Side-chain replacements in a nanobody against DNA polymerase III subunit beta

The target was DNA polymerase III subunit beta from Eubacteriales: MLDKGTVINTVTQYADAVTKEFSPAAIVLFGSYAKGEAHDESDIDVAVIFNGFSGDWLKASSLLWRLRRGISYDIEPHLLDTTDDKSGLVQHVFKTGQIIYQS

The starting nanobody, numbered sequentially rather than by an antibody scheme, was: EVQLVESGGGVVQPGGSLRLSCAASGFTLSGYIMYWYRQAAGIERELIAAIRASDAISYVDSVKGRFTISRDNSENTMYLQMNSLRAEDTGLYYCARLGLVRDSSTGELYPFRSWGQGTLVTVSS

Computed backbone of the complex, before any changes:
């Protein structure tokens, strides 16, 4: 299990890599590490959030997975869009997660 | 309780077809972004298709034109029709949802990634 300070530094490196390729509205750490419930096999859940995504959703998602290289393969990126949030997931991620980047 | 159960995997020859199903319970599929992933042995899971709550559909280039994602909201089931299968399509196929679940003890909502158990697709001559 990684400590939270290490996870934040890791996700900050990841966010720097992402913002070189994309212009997201926010990058947010969420899930077990954000809640302090992580264990040794927990993924680092990272939301990459747009206000109206345009482009190829799966190509963008694939690049987000590749951007973990040289940083951490524990990162599990999630491409999200505030304009497609019928379930309330994106809203909840903002309320309960830790914002690492915000434009 | 959120559950996803994949089915429809099997052994097929190159050029063949399979239709995978992802039966959902505990939530309504149409409200969520739903994904298909696949995982070959020794390789990390690969995202291959998605259907958004808006019904917008996306595929990775390697399956585009060969695979078709769809959902039937009356059956609460998502499908992946796989045509023109190739050896490199062999793997364990998962459906997934990222959404909110309610903690039964506290009543609080929290984000949770839900996976099915996977269904094995083998493409061999």
């Amino acid at each position: 299990m990684l400590d939270k300070g290490t996870v934040i530094n890791t996700v900050t490196q990841y966010a720097d890599a992402v913002t070189k390729e994309f212009s997201p509205a926010a990058i947010v750490l969420f899930g077990s590490y954000a809640k302090g419930e992580a264990h040794d096999e927990s993924d680092i859940d990272v939301a990459v959030i747009f206000n109206g995504f345009s482009g190829d959703w799966l190509k963008a998602s694939s690049l987000l997975w590749r951007l973990r290289r040289g940083i951490s393969y524990d990162i599990e990126p999630h491409l999200l869009d505030t304009t497609d949030d019928k379930s309330g997931l994106v809203q909840h991620v903002f309320k309960t997660g830790q914002i690492i980047y915000q434009s | 309780e959120v559950q996803l159960v994949e089915s429809g995997g099997g052994v097929v020859q190159p050029g063949g077809s399979l239709r995978l199903s992802c039966a959902a319970s505990g939530f309504t599929l149409s409200g969520y972004i739903m994904y298909w992933y696949r995982q070959a042995a020794g390789i990390e899971r690969e995202l291959i298709a998605a259907i958004r709550a808006s019904d917008a559909i996306s595929y990775v280039d390697s399956v585009k034109g060969r695979f078709t994602i769809s959902r039937d909201n009356s059956e609460n089931t998502m499908y992946l029709q796989m045509n023109s299968l190739r050896a490199e399509d062999t793997g364990l196929y998962y459906c997934a949802r990222l959404g909110l679940v309610r903690d039964s003890s506290t009543g609080e909502l929290y984000p949770f990634r839900s996976w099915g158990q996977g269904t094995l697709v083998t493409v061999s001559s």

All structures and binding outcomes here were predicted, and none was tested by experiment.

Round 1 made the binder replacements Y32V, Y59R, L100I and Y110F, following which the complex was predicted to be less stable. Binder Tyr32 had rested on target Ser87, and Leu100 on target Leu89 and His92. Beta-branched side chains may have fitted less well, but the variant could not be placed reliably enough to tell.

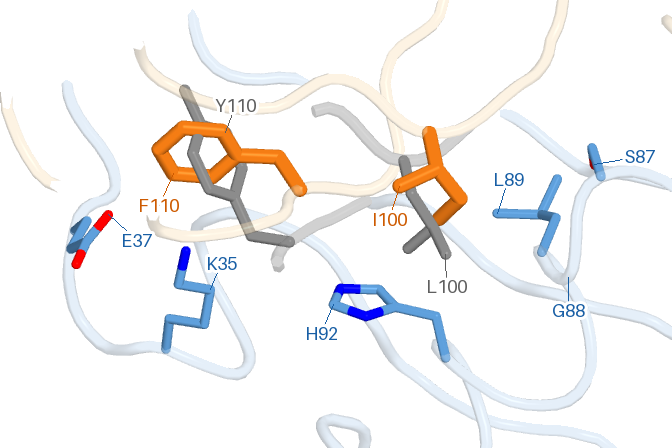
L100I and Y110F near target Lys35, Leu89 and His92, with old side chains gray, new ones orange and target residues blue. In every panel, a dashed line is a polar contact in that particular model; the text follows the consensus of the predictions, so the two can differ.

Incorporating A53Y, Y110H and R113D in round 2 reduced predicted affinity. Binder Arg113, in CDR3, had formed a salt bridge with target Glu76 and a hydrogen bond with His78. The new pose was uncertain, but an aspartate would plausibly be repelled by that glutamate.

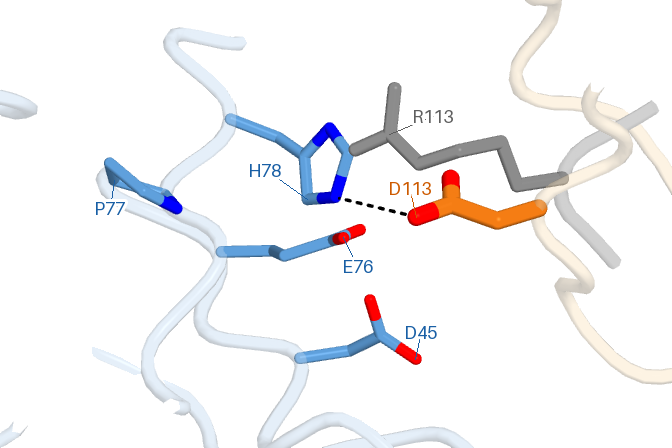
R113D beside target Asp45, Glu76 and His78.

One would expect the round 3 variant, with L98G, Y110K and P111E, to bind far more weakly than the incumbent, still the starting design. Binder Leu98 had lain against target His78 and Leu89, and Pro111 against target Phe30 and His92. No dependable pose emerged, though removing a leucine and adding a charge would ill suit this largely nonpolar patch.

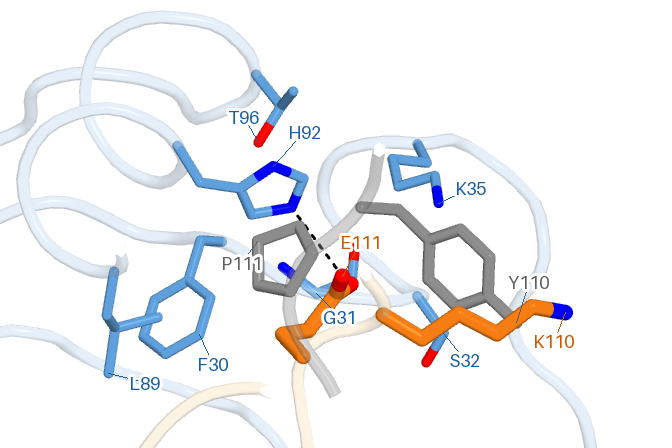
P111E and Y110K near target Phe30, Lys35, Leu89 and His92.

Round 4's G31N, Y110A and P111V seemed neutral for predicted binding and were not kept. Binder Asn31 leaned on target Lys86 and made a main-chain hydrogen bond with Ser87, both only grazed by the glycine. Val111 retained target Phe30 and exchanged His92 for Leu89, while Ala110 gave up only marginal contacts. The tyrosine at 110 therefore appeared dispensable.

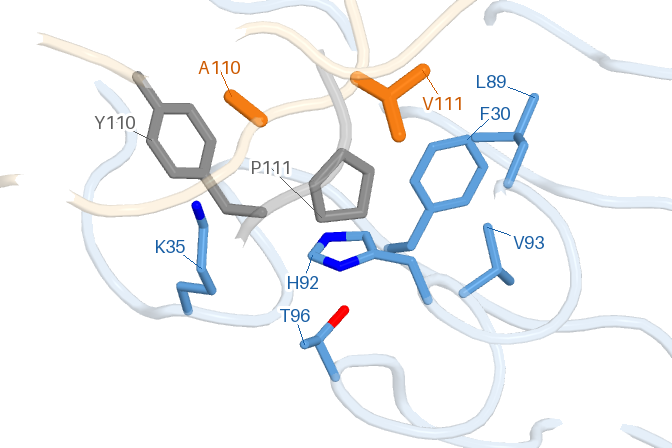
P111V and Y110A near target Phe30, Lys35, Leu89 and His92.

Following Y59L, G99Y and P111Q in round 5, the modelled complex was far less stable. Binder Gly99 had just brushed target Leu89, perhaps leaving little room for a ring, and glutamine at 111 would bring a polar amide toward target Phe30. Without a trustworthy pose, both explanations remained conjecture.

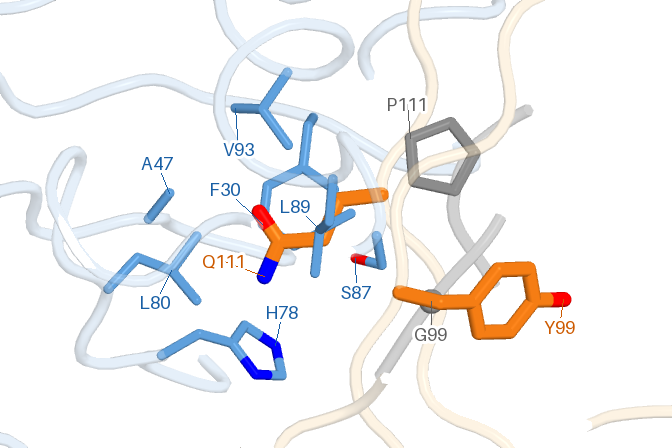
P111Q and G99Y, laid onto the earlier design's pose, near target Phe30, His78 and Leu89.

Incorporating I33A, A56V, L109K and P111V in round 6 sharply reduced predicted affinity and left the binding mode unresolved. Binder Ile33 had sat against target Trp57, and the backbone of Leu109 had hydrogen-bonded to target His92. Since Val111 had been tolerated earlier, suspicion fell on its companions, including the shorter side chain beside the tryptophan.

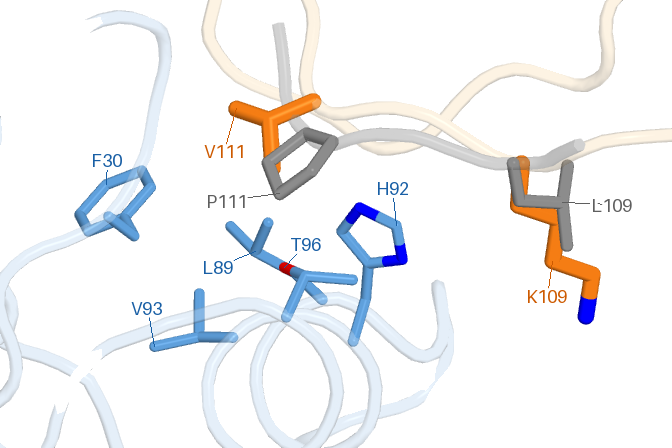
P111V and L109K near target Phe30, Leu89 and His92.

The round 7 variant, carrying R52A, Y59N, L98Q and R113G, was expected to bind much more weakly than the incumbent. Binder Arg52, in CDR2, had covered target Trp57 and paired with Asp81 and Asp84. No clear pose was found, but deleting both arginines and making position 98 polar probably removed electrostatic and hydrophobic support together.

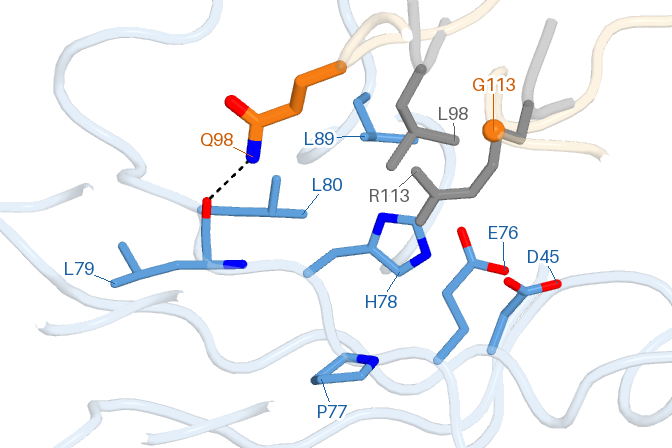
L98Q and R113G beside target Glu76, His78 and Leu89.

In round 8, S54Y, G99S and P111T seemed to hurt predicted binding badly. Binder Ser54 and Gly99 had only skimmed target Asp84 and Leu89, respectively, and the variant's placement was unreliable. Threonine resembles the tolerated valine in shape, so either its hydroxyl was unwelcome near target Phe30 or the other replacements did the damage.

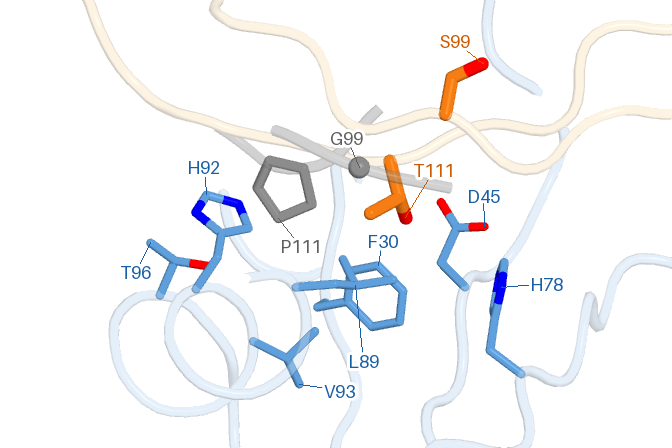
P111T and G99S near target Phe30, His78, Leu89 and His92.

Following A53S, L109P, P111V and F112A in round 9, the complex was predicted to be more stable, and this variant became the incumbent. Binder Ser53 stayed against target Lys86, but its backbone hydrogen bond moved from that lysine to Asp84, which its new hydroxyl also engaged. Pro109 rested on target His92 in place of the former backbone hydrogen bond, Val111 met target Phe30 and Leu89, and position 112 still made no lasting contact. The added polar bond and the rearranged CDR3 packing may both have contributed.

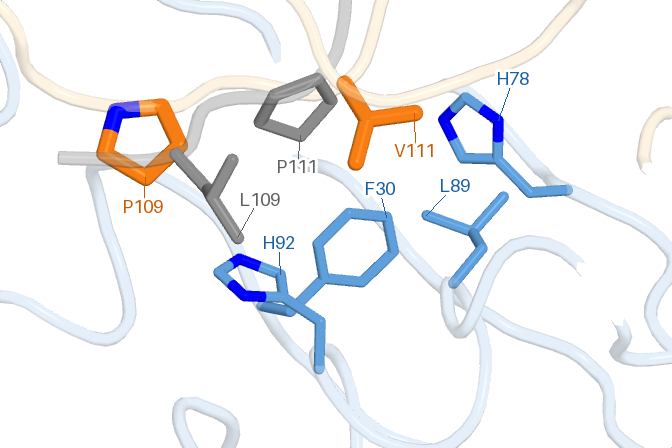
P111V and L109P, with the old binder laid onto the new pose, near target Phe30, Leu89 and His92.

Incorporating Y35R, R52Y and S58T in round 10 greatly reduced predicted affinity. Binder Tyr35 had hydrogen-bonded to target Trp57, while Ser58 had bonded to target Asp56 and touched Leu58. The new contacts could not be established, but tyrosine at 52 could not reproduce arginine's salt bridges, and the fit around the tryptophan may have suffered.

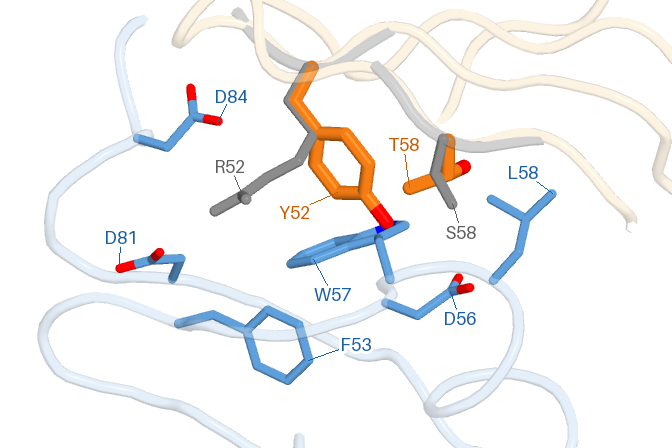
R52Y and S58T, laid onto the earlier design's pose, near target Trp57, Leu58, Asp81 and Asp84.

One would expect the round 11 variant, with S53A, L100F and E108G, to bind more tightly than the incumbent, which it replaced. Binder Phe100 kept target Leu89 and His92 and extended over Ser87 and Gly88. Salt bridges appeared from binder Glu44 to target Arg69 and from binder Asp103 to target Lys35, which the discarded Glu108 had grazed. These gains apparently outweighed losses that included the serine's bonds to target Asp84 and the pairing of binder Arg52 with target Asp81.

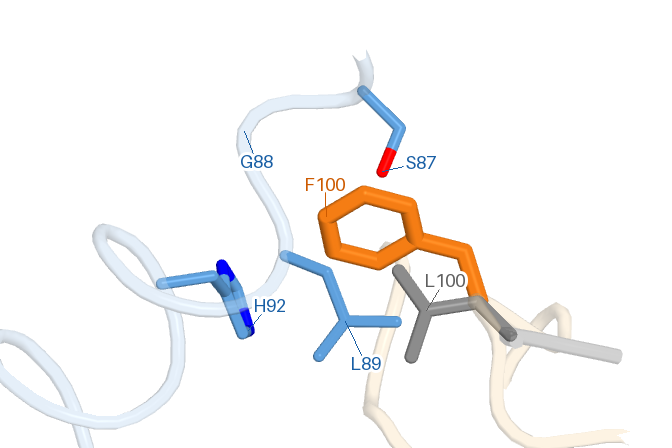
L100F beside target Ser87, Gly88, Leu89 and His92.

Round 12's A53S, D55G and F100L seemed very harmful to predicted binding and gave no settled pose. The contacts did not explain this: binder Ser53 and Leu100 had coexisted in the previous incumbent, and Asp55 had no steady target partner. A glycine at 55 may have loosened CDR2.

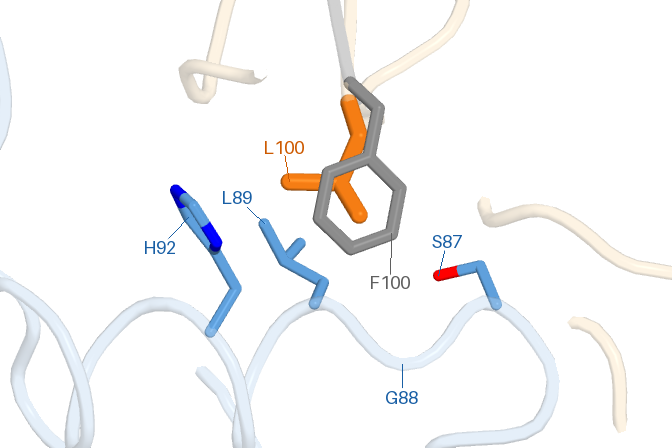
F100L beside target Ser87, Gly88, Leu89 and His92.

Following G31L, Y32R, A50G and Y110F in round 13, the computed complex was much less stable, and its geometry was uncertain. Binder Gly31 and Tyr32 had held target Ser87 by a backbone hydrogen bond and by packing, while Ala50 had touched target Trp57. Reshaping CDR1 and removing that methyl group could have weakened both sites.

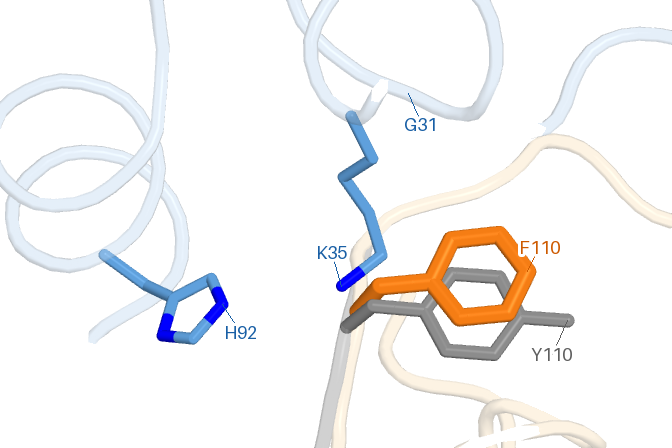
Y110F near target Gly31, Lys35 and His92.

Incorporating R52S, S58P, L98Y and R113P in round 14 cut predicted affinity steeply. Binder Arg52 and Ser58 had both contacted target Trp57, and Arg113 had engaged target Glu76, His78 and the Pro77 backbone. With no credible pose to inspect, the lost arginines, proline strain and crowding at 98 were all possible causes.

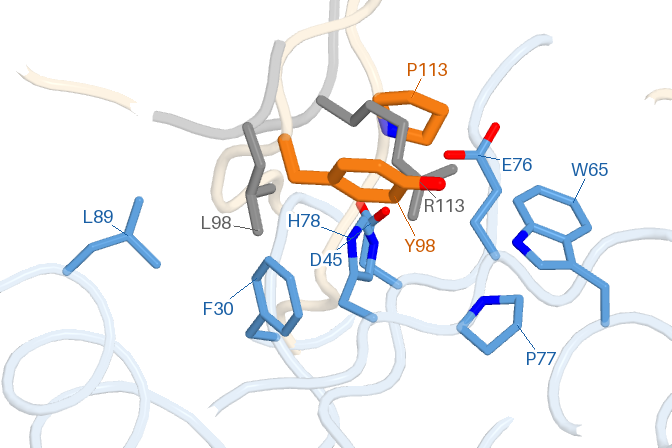
L98Y and R113P, laid onto the earlier design's pose, near target Phe30, Glu76, His78 and Leu89.

The round 15 variant, with R52Y, S58A and R113K, was expected to bind far more weakly than the incumbent. It could not be positioned with confidence. Lysine preserved the charge at binder position 113, but lacked the broad guanidinium group that presumably let arginine span target Glu76, Pro77 and His78. Changing binder Arg52 beside target Trp57 was an equally plausible cause.

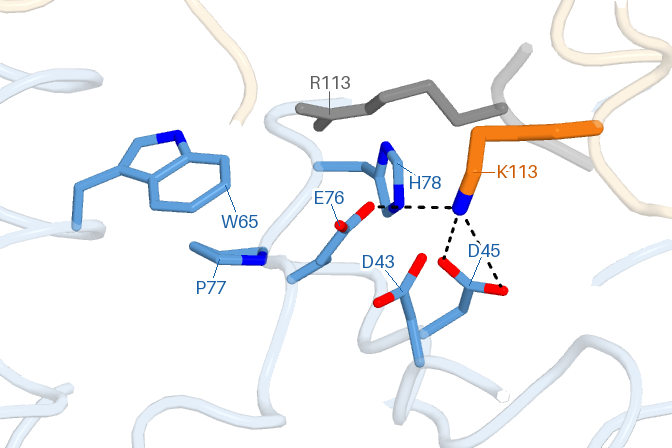
R113K near target Asp43, Asp45, Glu76 and His78.

In round 16, F100L, D103H and A112R seemed to weaken predicted binding severely. Binder Leu100 retained target Leu89 and His92 but no longer covered Ser87 and Gly88, His103 lost the salt bridge to target Lys35, and Arg112 found no partner. Binder Glu44 also parted from target Arg69, and Pro109 lost a backbone bond to target His92. Although some earlier contacts returned, the pattern suggested an unfavorable shift across the interface.

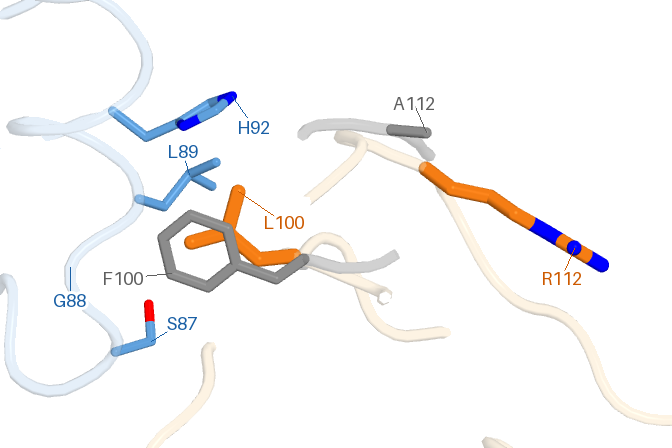
F100L and A112R with target Ser87, Gly88, Leu89 and His92.

Following Y32S, S58A, L98I and F100V in round 17, the modelled complex was about equally stable, so the incumbent stayed. Binder Ser32 let go of target Ser87, and Val100 held only target Leu89. Possibly in compensation, binder Ile98 added target Phe30 to its contacts and Arg113 reached target Asp43. Binder Ala58 still lay against target Trp57 and Leu58, suggesting that the arginine replacements had mattered more in round 15.

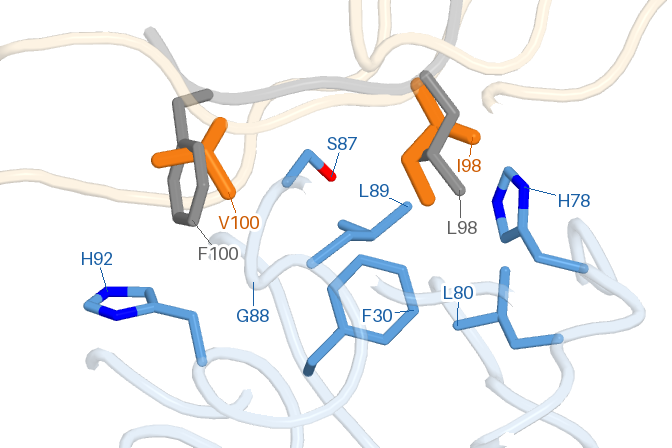
F100V and L98I near target Phe30, His78, Leu89 and His92.

Incorporating M34D, A53S and F100L in round 18 boosted predicted affinity, and all three were carried forward. Binder Ser53 hydrogen-bonded to the side chain and backbone of target Asp84, and Arg113 gained salt bridges to target Asp43 and Asp45. These perhaps offset the smaller footprint of Leu100 and the loss of binder Asp103's bridge to target Lys35. Round 12 had shared A53S and F100L, so the difference lay in adding Asp34, keeping Asp55, or both. Neither binder position had shown steady target contact, which suggested an indirect effect.

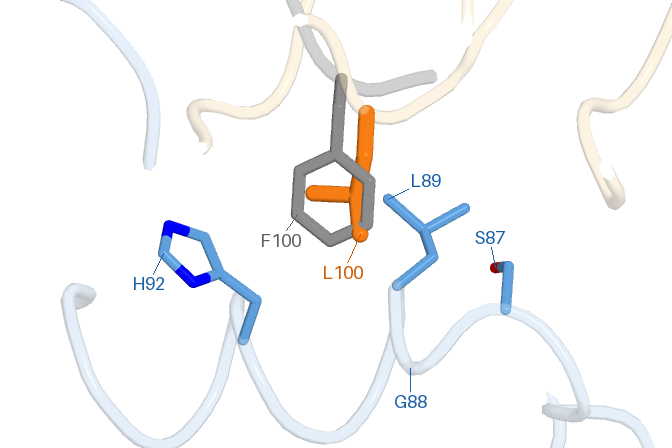
F100L next to target Ser87, Gly88, Leu89 and His92.

One would expect the round 19 variant, with S30Q, S53K, V111L and R113K, to bind far more weakly than the incumbent. Binder Lys113 kept the salt bridge to target Glu76 but lost those to Asp43 and Asp45, while Lys53 bonded to the backbone of target Asp84 but no longer to its carboxylate. Binder Gln30 and Leu111 touched the same residues as their predecessors, making the thinner polar network the likelier cause.

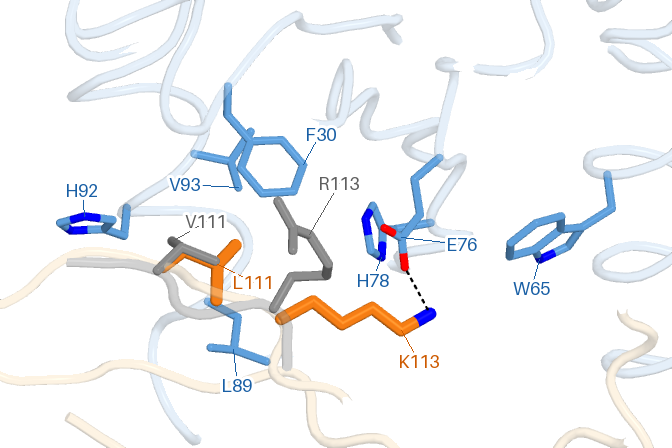
R113K and V111L near target Phe30, Glu76, His78 and Leu89.

The best design overall came from round 18 and was predicted to bind far better than the start, from which it differed by M34D, A53S, E108G, L109P, P111V and F112A.

Its sequence was: EVQLVESGGGVVQPGGSLRLSCAASGFTLSGYIDYWYRQAAGIERELIAAIRSSDAISYVDSVKGRFTISRDNSENTMYLQMNSLRAEDTGLYYCARLGLVRDSSTGGPYVARSWGQGTLVTVSS

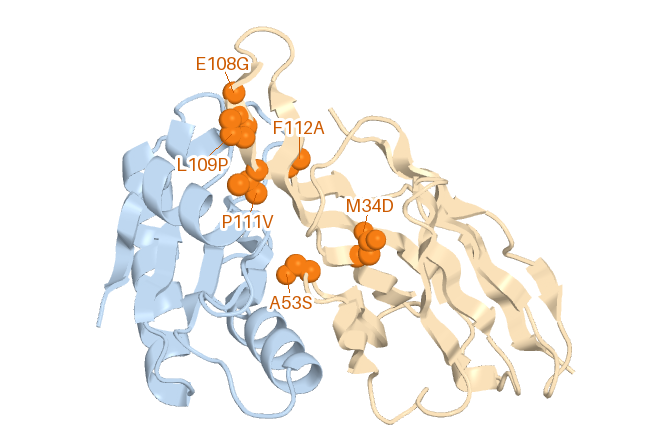
The whole final complex, with the target pale blue, the binder pale orange and side chains that differ from the start as orange spheres.

Because replacements always came in groups, the lessons for single positions remained inferences. The predictions favored arginine at binder position 113, facing target Asp43, Asp45, Glu76 and His78, and every variant lacking it fared worse, even with lysine. They also favored nonpolar CDR3 side chains over target Phe30, Leu89 and His92: leucine or isoleucine at 98, leucine or phenylalanine at 100 depending on context, proline at 109 and valine at 111. Binder position 53 suited a small residue, with serine able to join Ser54 in bonding to target Asp84.

Around these, the favored design set binder Tyr35, Ala50 and Arg52 against target Trp57, and binder Leu47, Ser58 and Val60 against target Leu58. Its framework supplied the rings of Tyr37 and Trp115 for target Trp65, and the acids Glu44 and Asp61 for target Arg69 and Lys59, respectively. The predictions argued against replacing binder Arg52 or Arg113, placing polar side chains at 111, enlarging Gly99, or giving up the aliphatic side chain at 98.